# Designing a minibinder against a DUF465 protein

The target is a DUF465 domain-containing protein from Bacteroidales.

Target sequence: MKPFELRLAELHSRNSNHLRNLRAFAADADRIAAISREERQLIHEQIEHMSRLDAVLEQRMKLHNIPV

Starting binder: MKKTKKEKTIELDIEILRIILPNFSLFKRLAKNGVKNGYLKDDIELIKALLEEAKHILDEYEDDNPEVKRLRKRFEKYVGYDFDDEEE

Predicted complex (target, then binder):
Amino acid sequence: MKPFELRLAELHSRNSNHLRNLRAFAADADRIAAISREERQLIHEQIEHMSRLDAVLEQRMKLHNIPV
Amino acid sequence: MKKTKKEKTIELDIEILRIILPNFSLFKRLAKNGVKNGYLKDDIELIKALLEEAKHILDEYEDDNPEVKRLRKRFEKYVGYDFDDEEE
Repeated sequence: MKPFELRLAELHSRNSNHLRNLRAFAADADRIAAISREERQLIHEQIEHMSRLDAVLEQRMKLHNIPV
Repeated sequence: MKKTKKEKTIELDIEILRIILPNFSLFKRLAKNGVKNGYLKDDIELIKALLEEAKHILDEYEDDNPEVKRLRKRFEKYVGYDFDDEEE
């Protein structure tokens, strides 16, 4: 596998794992209630940005025939 | 009518930059807050990987694209960021 393919796959994996953890946190009502409204808003913004990144990384991986 | 692999690659690379660079301070803040509030492990490696990918993309393109030029200036704000000194 070429160096850029490994880099891309690793970035996608790190982003997907982080996104999964954020979504799990956001779905936990007790944990969400324990943080400020500002931080809740930032978490939702980050979930949106990381979701966009996940989709773009998948498209780039598919373009180069890298397993998702 | 179908875009070439090169044209698609450029579009996707610019979109990656558009997500990472304007929002990089948010990514950093949430990584720190996630550790502080216990919903994330310290994920400094993701932040480093985001900057590394942005650097690789920017190194591949010249400044003749106005959007790439603007995004490169944003990247330069983060050049030299020392993650080891963020303990403060």

All structures and binding effects described here are computed predictions rather than measurements.

## The binder's loop and flanking helices

The first mutant is E15W/Y39H/H56Y. In the starting design, our parent, E15 on helix 1 forms a salt bridge with target R52, and H56 on helix 2 touches target R7. Loop residue Y39 rests against target L22, F25 and I43 and hydrogen-bonds to E39. The predicted verdict: binding worsens. The salt bridge disappears and H39 keeps only target F25, so uncompensated losses may be adding up.

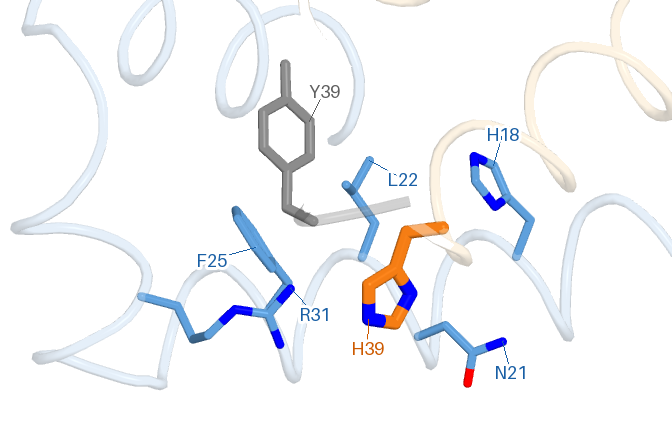
Y39H near target H18, L22 and F25, with the old binder overlaid on the new pose (old side chain gray, new orange, target blue). Only one of the repeated predictions is pictured each time, with dashes for its possible hydrogen bonds; a bond that most other predictions lack is treated as absent in the text.

In E15A/I19L/L40G, E15 changes alongside I19, which touches target H49, R52 and L53, and L40, which touches target H18. When these swaps enter the parent, predicted binding weakens. A15 loses the salt bridge, L19 trades target H49 for V56, and G40 hardly reaches the target. Glycine may also destabilize helix 2.

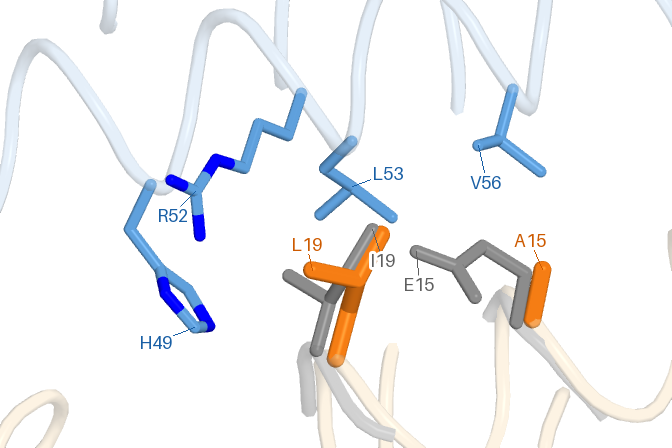
I19L and E15A beside target H49, R52, L53 and V56.

R29K/L30R/Y39P replaces the loop tyrosine and two helix 1 residues lying against target L42. Here the predicted verdict is neutral, and the parent stays. P39 has no lasting contact, but R30 pairs with target E39, perhaps compensating.

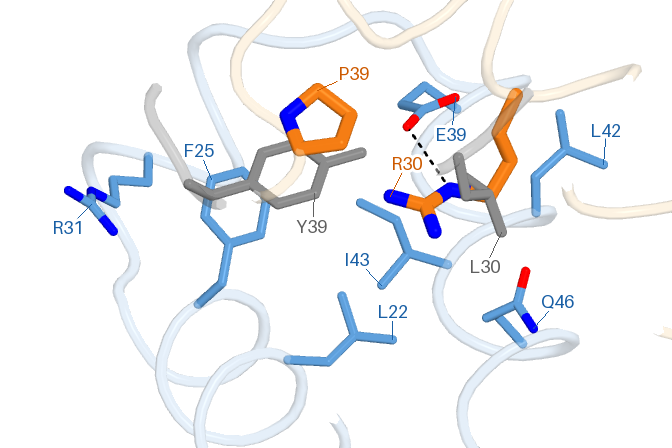
L30R and Y39P with target F25, E39, L42 and Q46.

D13W/E45Y/E53D alters three acids: D13 pairs with target R60, E53 pairs with target R7 and R60, and binder E45 grazes target R14. The modelled grip loosens sharply. No reliable pose emerges, so the new contacts are unknown, though disturbing both partners of target R60 is a plausible cause.

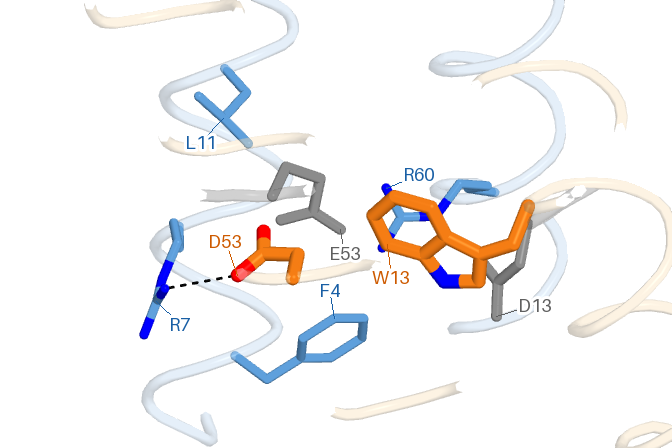
E53D and D13W with target R7, L11 and R60.

In K5S/E45D/E52I, the old K5 leans on target L63, while binder E45 and E52 make little or no contact. The swaps make predicted binding about the same and are not kept. D45 gains a salt bridge to target R14 while S5 nearly lets go of target L63, possibly an even trade.

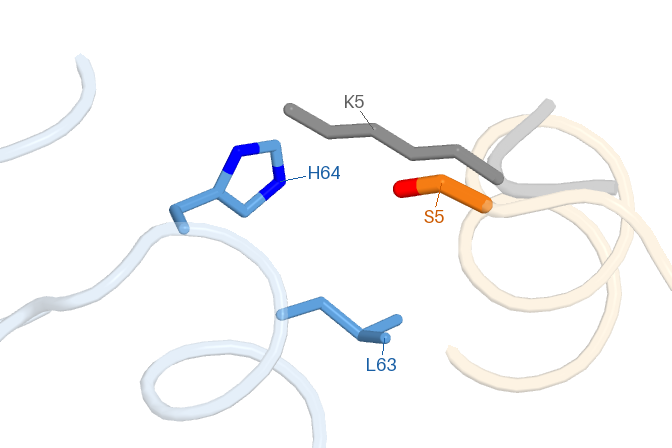
K5S near target L63 and H64.

## Around target H49, M50 and L53

I19Q/P22K/K36R replaces the isoleucine against target H49, R52 and L53, plus a helix 1 proline and a loop lysine that lack stable contacts. With these swaps in place, predicted binding rises, and this mutant becomes the parent. K22 reaches target H49 and R36 makes a backbone hydrogen bond with target E39, although Q19 keeps only target L53 and E15 loses its salt bridge. Removing a proline may also steady the helix, but no swap can be credited alone.

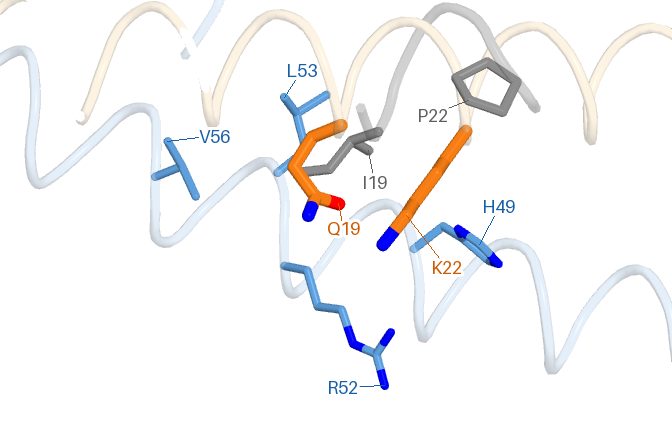
I19Q and P22K beside target H49, R52 and L53.

D13E/G34P/L46F changes a partner of target R60, a loop glycine skimming target E39, and a helix 2 leucine against target R14 and N15. The computed verdict: binding worsens. Contacts do not explain this, since E13 keeps the salt bridge and F46 adds target M50 and L53. Proline may strain the loop, or the ring may crowd its site.

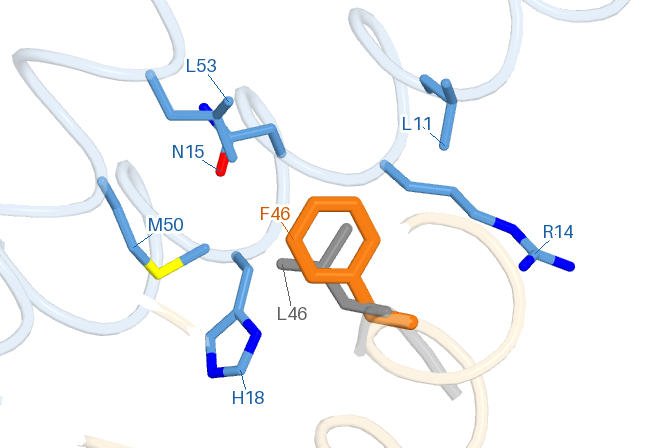
L46F among target R14, N15, M50 and L53.

Q19V/R29A/L46I changes that leucine again, along with Q19, on target L53, and R29, which touches target L42 and now pairs with target E45. When the parent takes these swaps, modelled binding weakens. V19 and I46 both gain neighbors, but A29 loses the salt bridge. That loss, or the poorer helix propensity of β-branched valine and isoleucine, may outweigh the added packing.

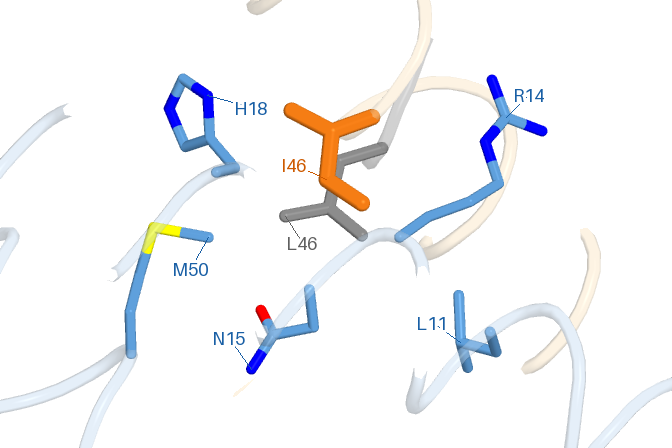
L46I beside target R14, N15 and H18.

D13N/N23L/L30Q spans helix 1, where D13 pairs with target R60, N23 touches target H49, and L30 meets target L42 and Q46. For this mutant the predicted verdict is favorable, and it becomes the parent. L23 extends to target M50, while N13 and Q30 hydrogen-bond to target R60 and Q46, respectively. Binder I16 also settles against target L53 and L57. Better hydrophobic packing flanked by polar bonds is a likely explanation.

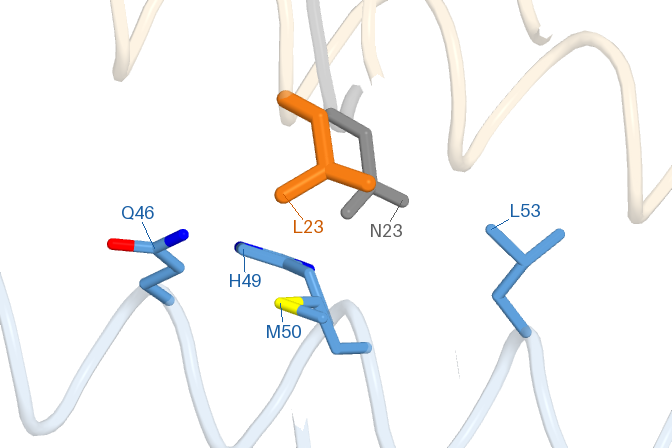
N23L with target Q46, H49, M50 and L53.

## The start of binder helix 1

In T9E/L12Q/E45G, the old T9 brushes target L63 and H64, L12 covers target V56, Q59 and R60, and binder E45 now pairs with target R14. The predicted grip loosens. E9 gains bonds to target R60 and H64, and Q12 keeps the same neighbors, but G45 exchanges its salt bridge for a backbone hydrogen bond. A polar position 12 and a glycine in helix 2 may cost more than E9 supplies.

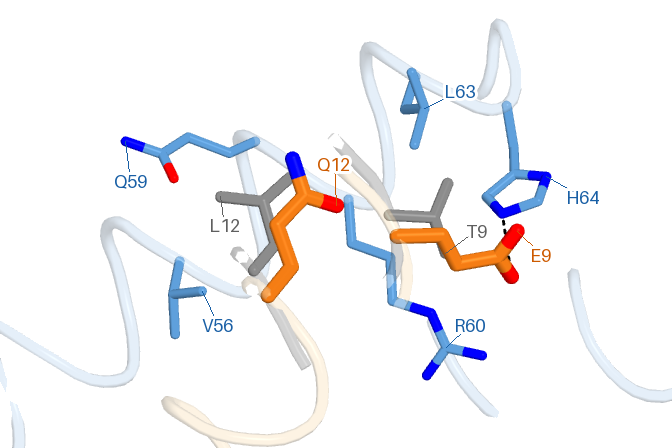
L12Q and T9E near target V56, R60, L63 and H64.

L12R/E15Y/Q19A replaces the same leucine, along with E15, on target V56, and Q19, which now hydrogen-bonds to target H49 and touches R52 and L53. The swaps make predicted binding much weaker. R12 retains only target V56, Y15 adds no partner, and A19 scarcely reaches target L53. Lost packing probably matters, as may a positive charge placed near target R60.

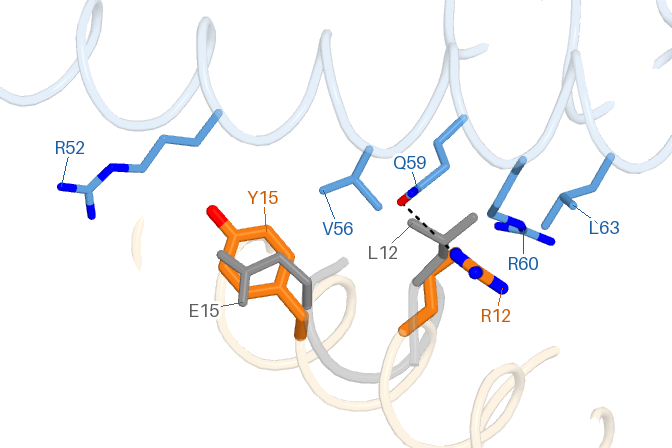
L12R and E15Y with target R52, V56, Q59 and R60.

## The loop facing target F25

R29K/Y39G/G80K changes the partner of target E45, the tyrosine now spread across target H18, N21, L22 and F25, and a glycine with no stable contact. With these swaps in place, computed binding falls. K29 loses the salt bridge, and neither G39 nor K80 holds the target. Unlike the earlier Y39P mutant, this one has no new salt bridge that might offset the missing ring.

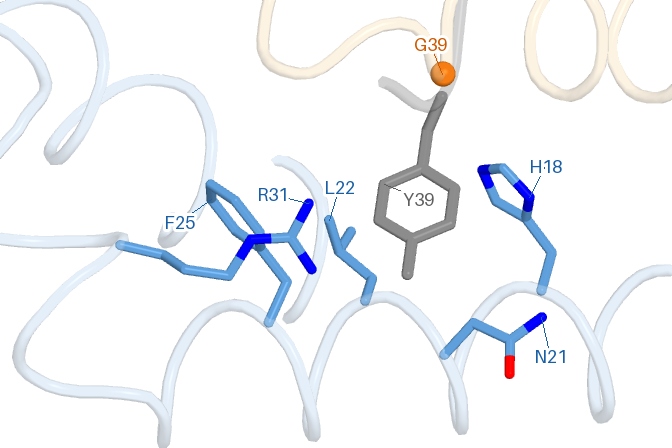
Y39G opposite target H18, N21, L22 and F25.

In N37W/E45Y/H56D, the old N37 touches target F25 and I43 and hydrogen-bonds to E39, while binder E45 and H56 meet target R14 and R7, respectively. The modelled verdict: binding worsens. D56 gains a salt bridge to target R7, but Y45 loses the one to target R14, and W37 disengages. Tryptophan probably cannot fit where the small amide anchors the loop.

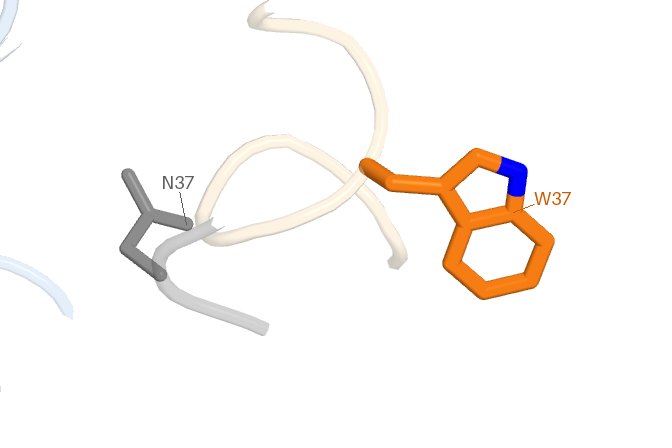
N37W, with the old binder overlaid on the new pose and no target residue near enough to draw.

## Along the target helix from L42 to L63

I16E/L46N/E53D alters I16, against target L53, V56 and L57; L46, against target R14, N15, H18 and M50; and E53, which bridges target R7 and R60. When these swaps enter the parent, predicted binding weakens. E16 pairs with target R60 but sheds packing, N46 keeps only target R14, and the shorter D53 loses target R7. Polar groups likely substitute poorly at the two hydrophobic positions.

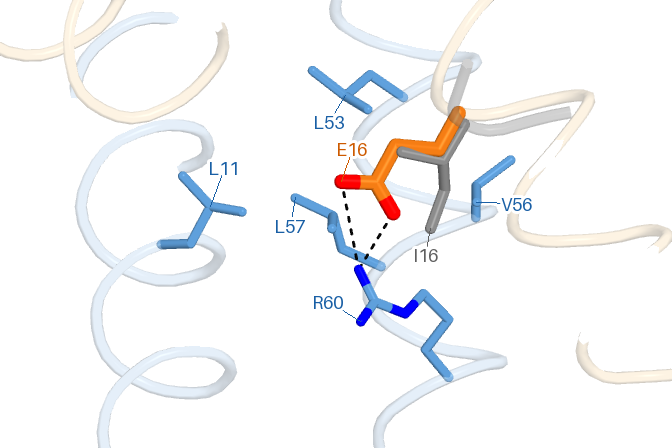
I16E among target L53, V56, L57 and R60.

K8V/Q19E/L26W changes K8, on target L63; Q19, bonded to target H49; and L26, against target L42, E45 and Q46. Here the predicted verdict is strongly unfavorable. V8 keeps its contact, E19 trades the hydrogen bond for a salt bridge to target R52, and W26 adds target H49 and a bond to target E45. However, binder L12, I16 and K22 each lose a packing partner, suggesting that the new bulk or charge unseats helix 1.

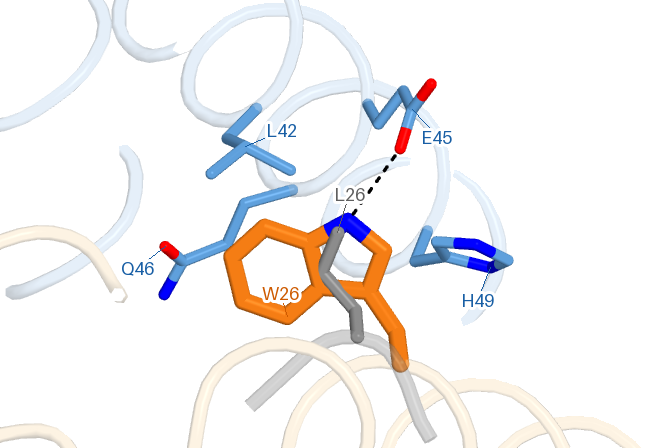
L26W beside target L42, E45, Q46 and H49.

L12Q/G34T/Y39L replaces the leucine over target V56, the glycine near target E39, and the tyrosine spanning target H18 to F25. The computed grip loosens. Q12 and T34 keep similar contacts, but L39 reaches only target F25. Reduced hydrophobic coverage at positions 12 and 39 may be responsible.

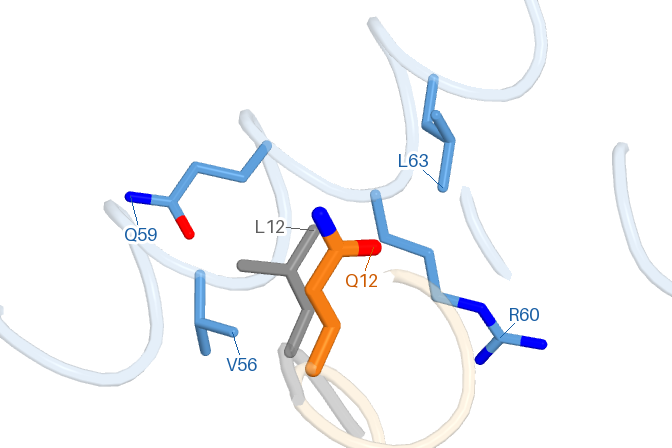
L12Q near target V56, Q59, R60 and L63.

## The interface as a whole

The best design carries D13N/I19Q/P22K/N23L/L30Q/K36R. It is predicted to bind far better than the start, with a confidently modelled interface.

Final binder: MKKTKKEKTIELNIEILRQILKLFSLFKRQAKNGVRNGYLKDDIELIKALLEEAKHILDEYEDDNPEVKRLRKRFEKYVGYDFDDEEE

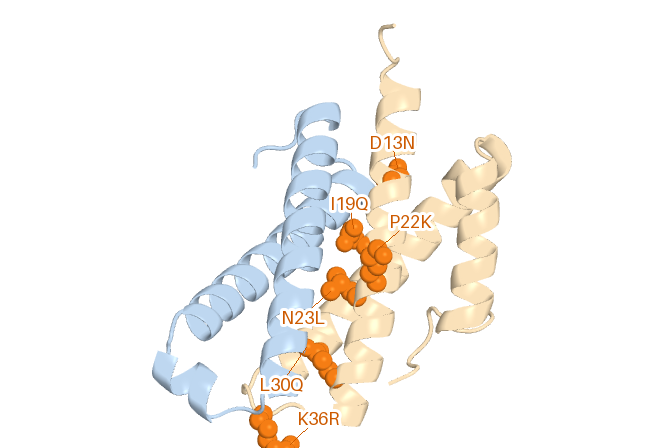
The final complex, with the target pale blue, the binder pale orange, and side chains that differ from the start as orange spheres.

Because the swaps come in groups, preferences at single positions remain inferences. The predictions favor medium-sized aliphatic side chains at binder positions 12, 16, 23, 26 and 46, covering target L42, M50, L53, V56 and L57. Around these they favor amides at 13, 19 and 30 to bond with target R60, H49 and Q46, and lysine over proline at 22.

They also favor complementary charges: binder R29 against target E45, binder E45 against target R14, and a full-length E53 between target R7 and R60. In the loop, R36 and N37 hold target E39, while aromatic Y39 covers the patch around target F25.

The predictions generally disfavor polar replacements at binder 12, 16 and 46, tryptophan at 13, 26 or 37, and glycine within helix 2. A new salt bridge is no assurance of stronger predicted binding, especially when existing packing is lost along the way.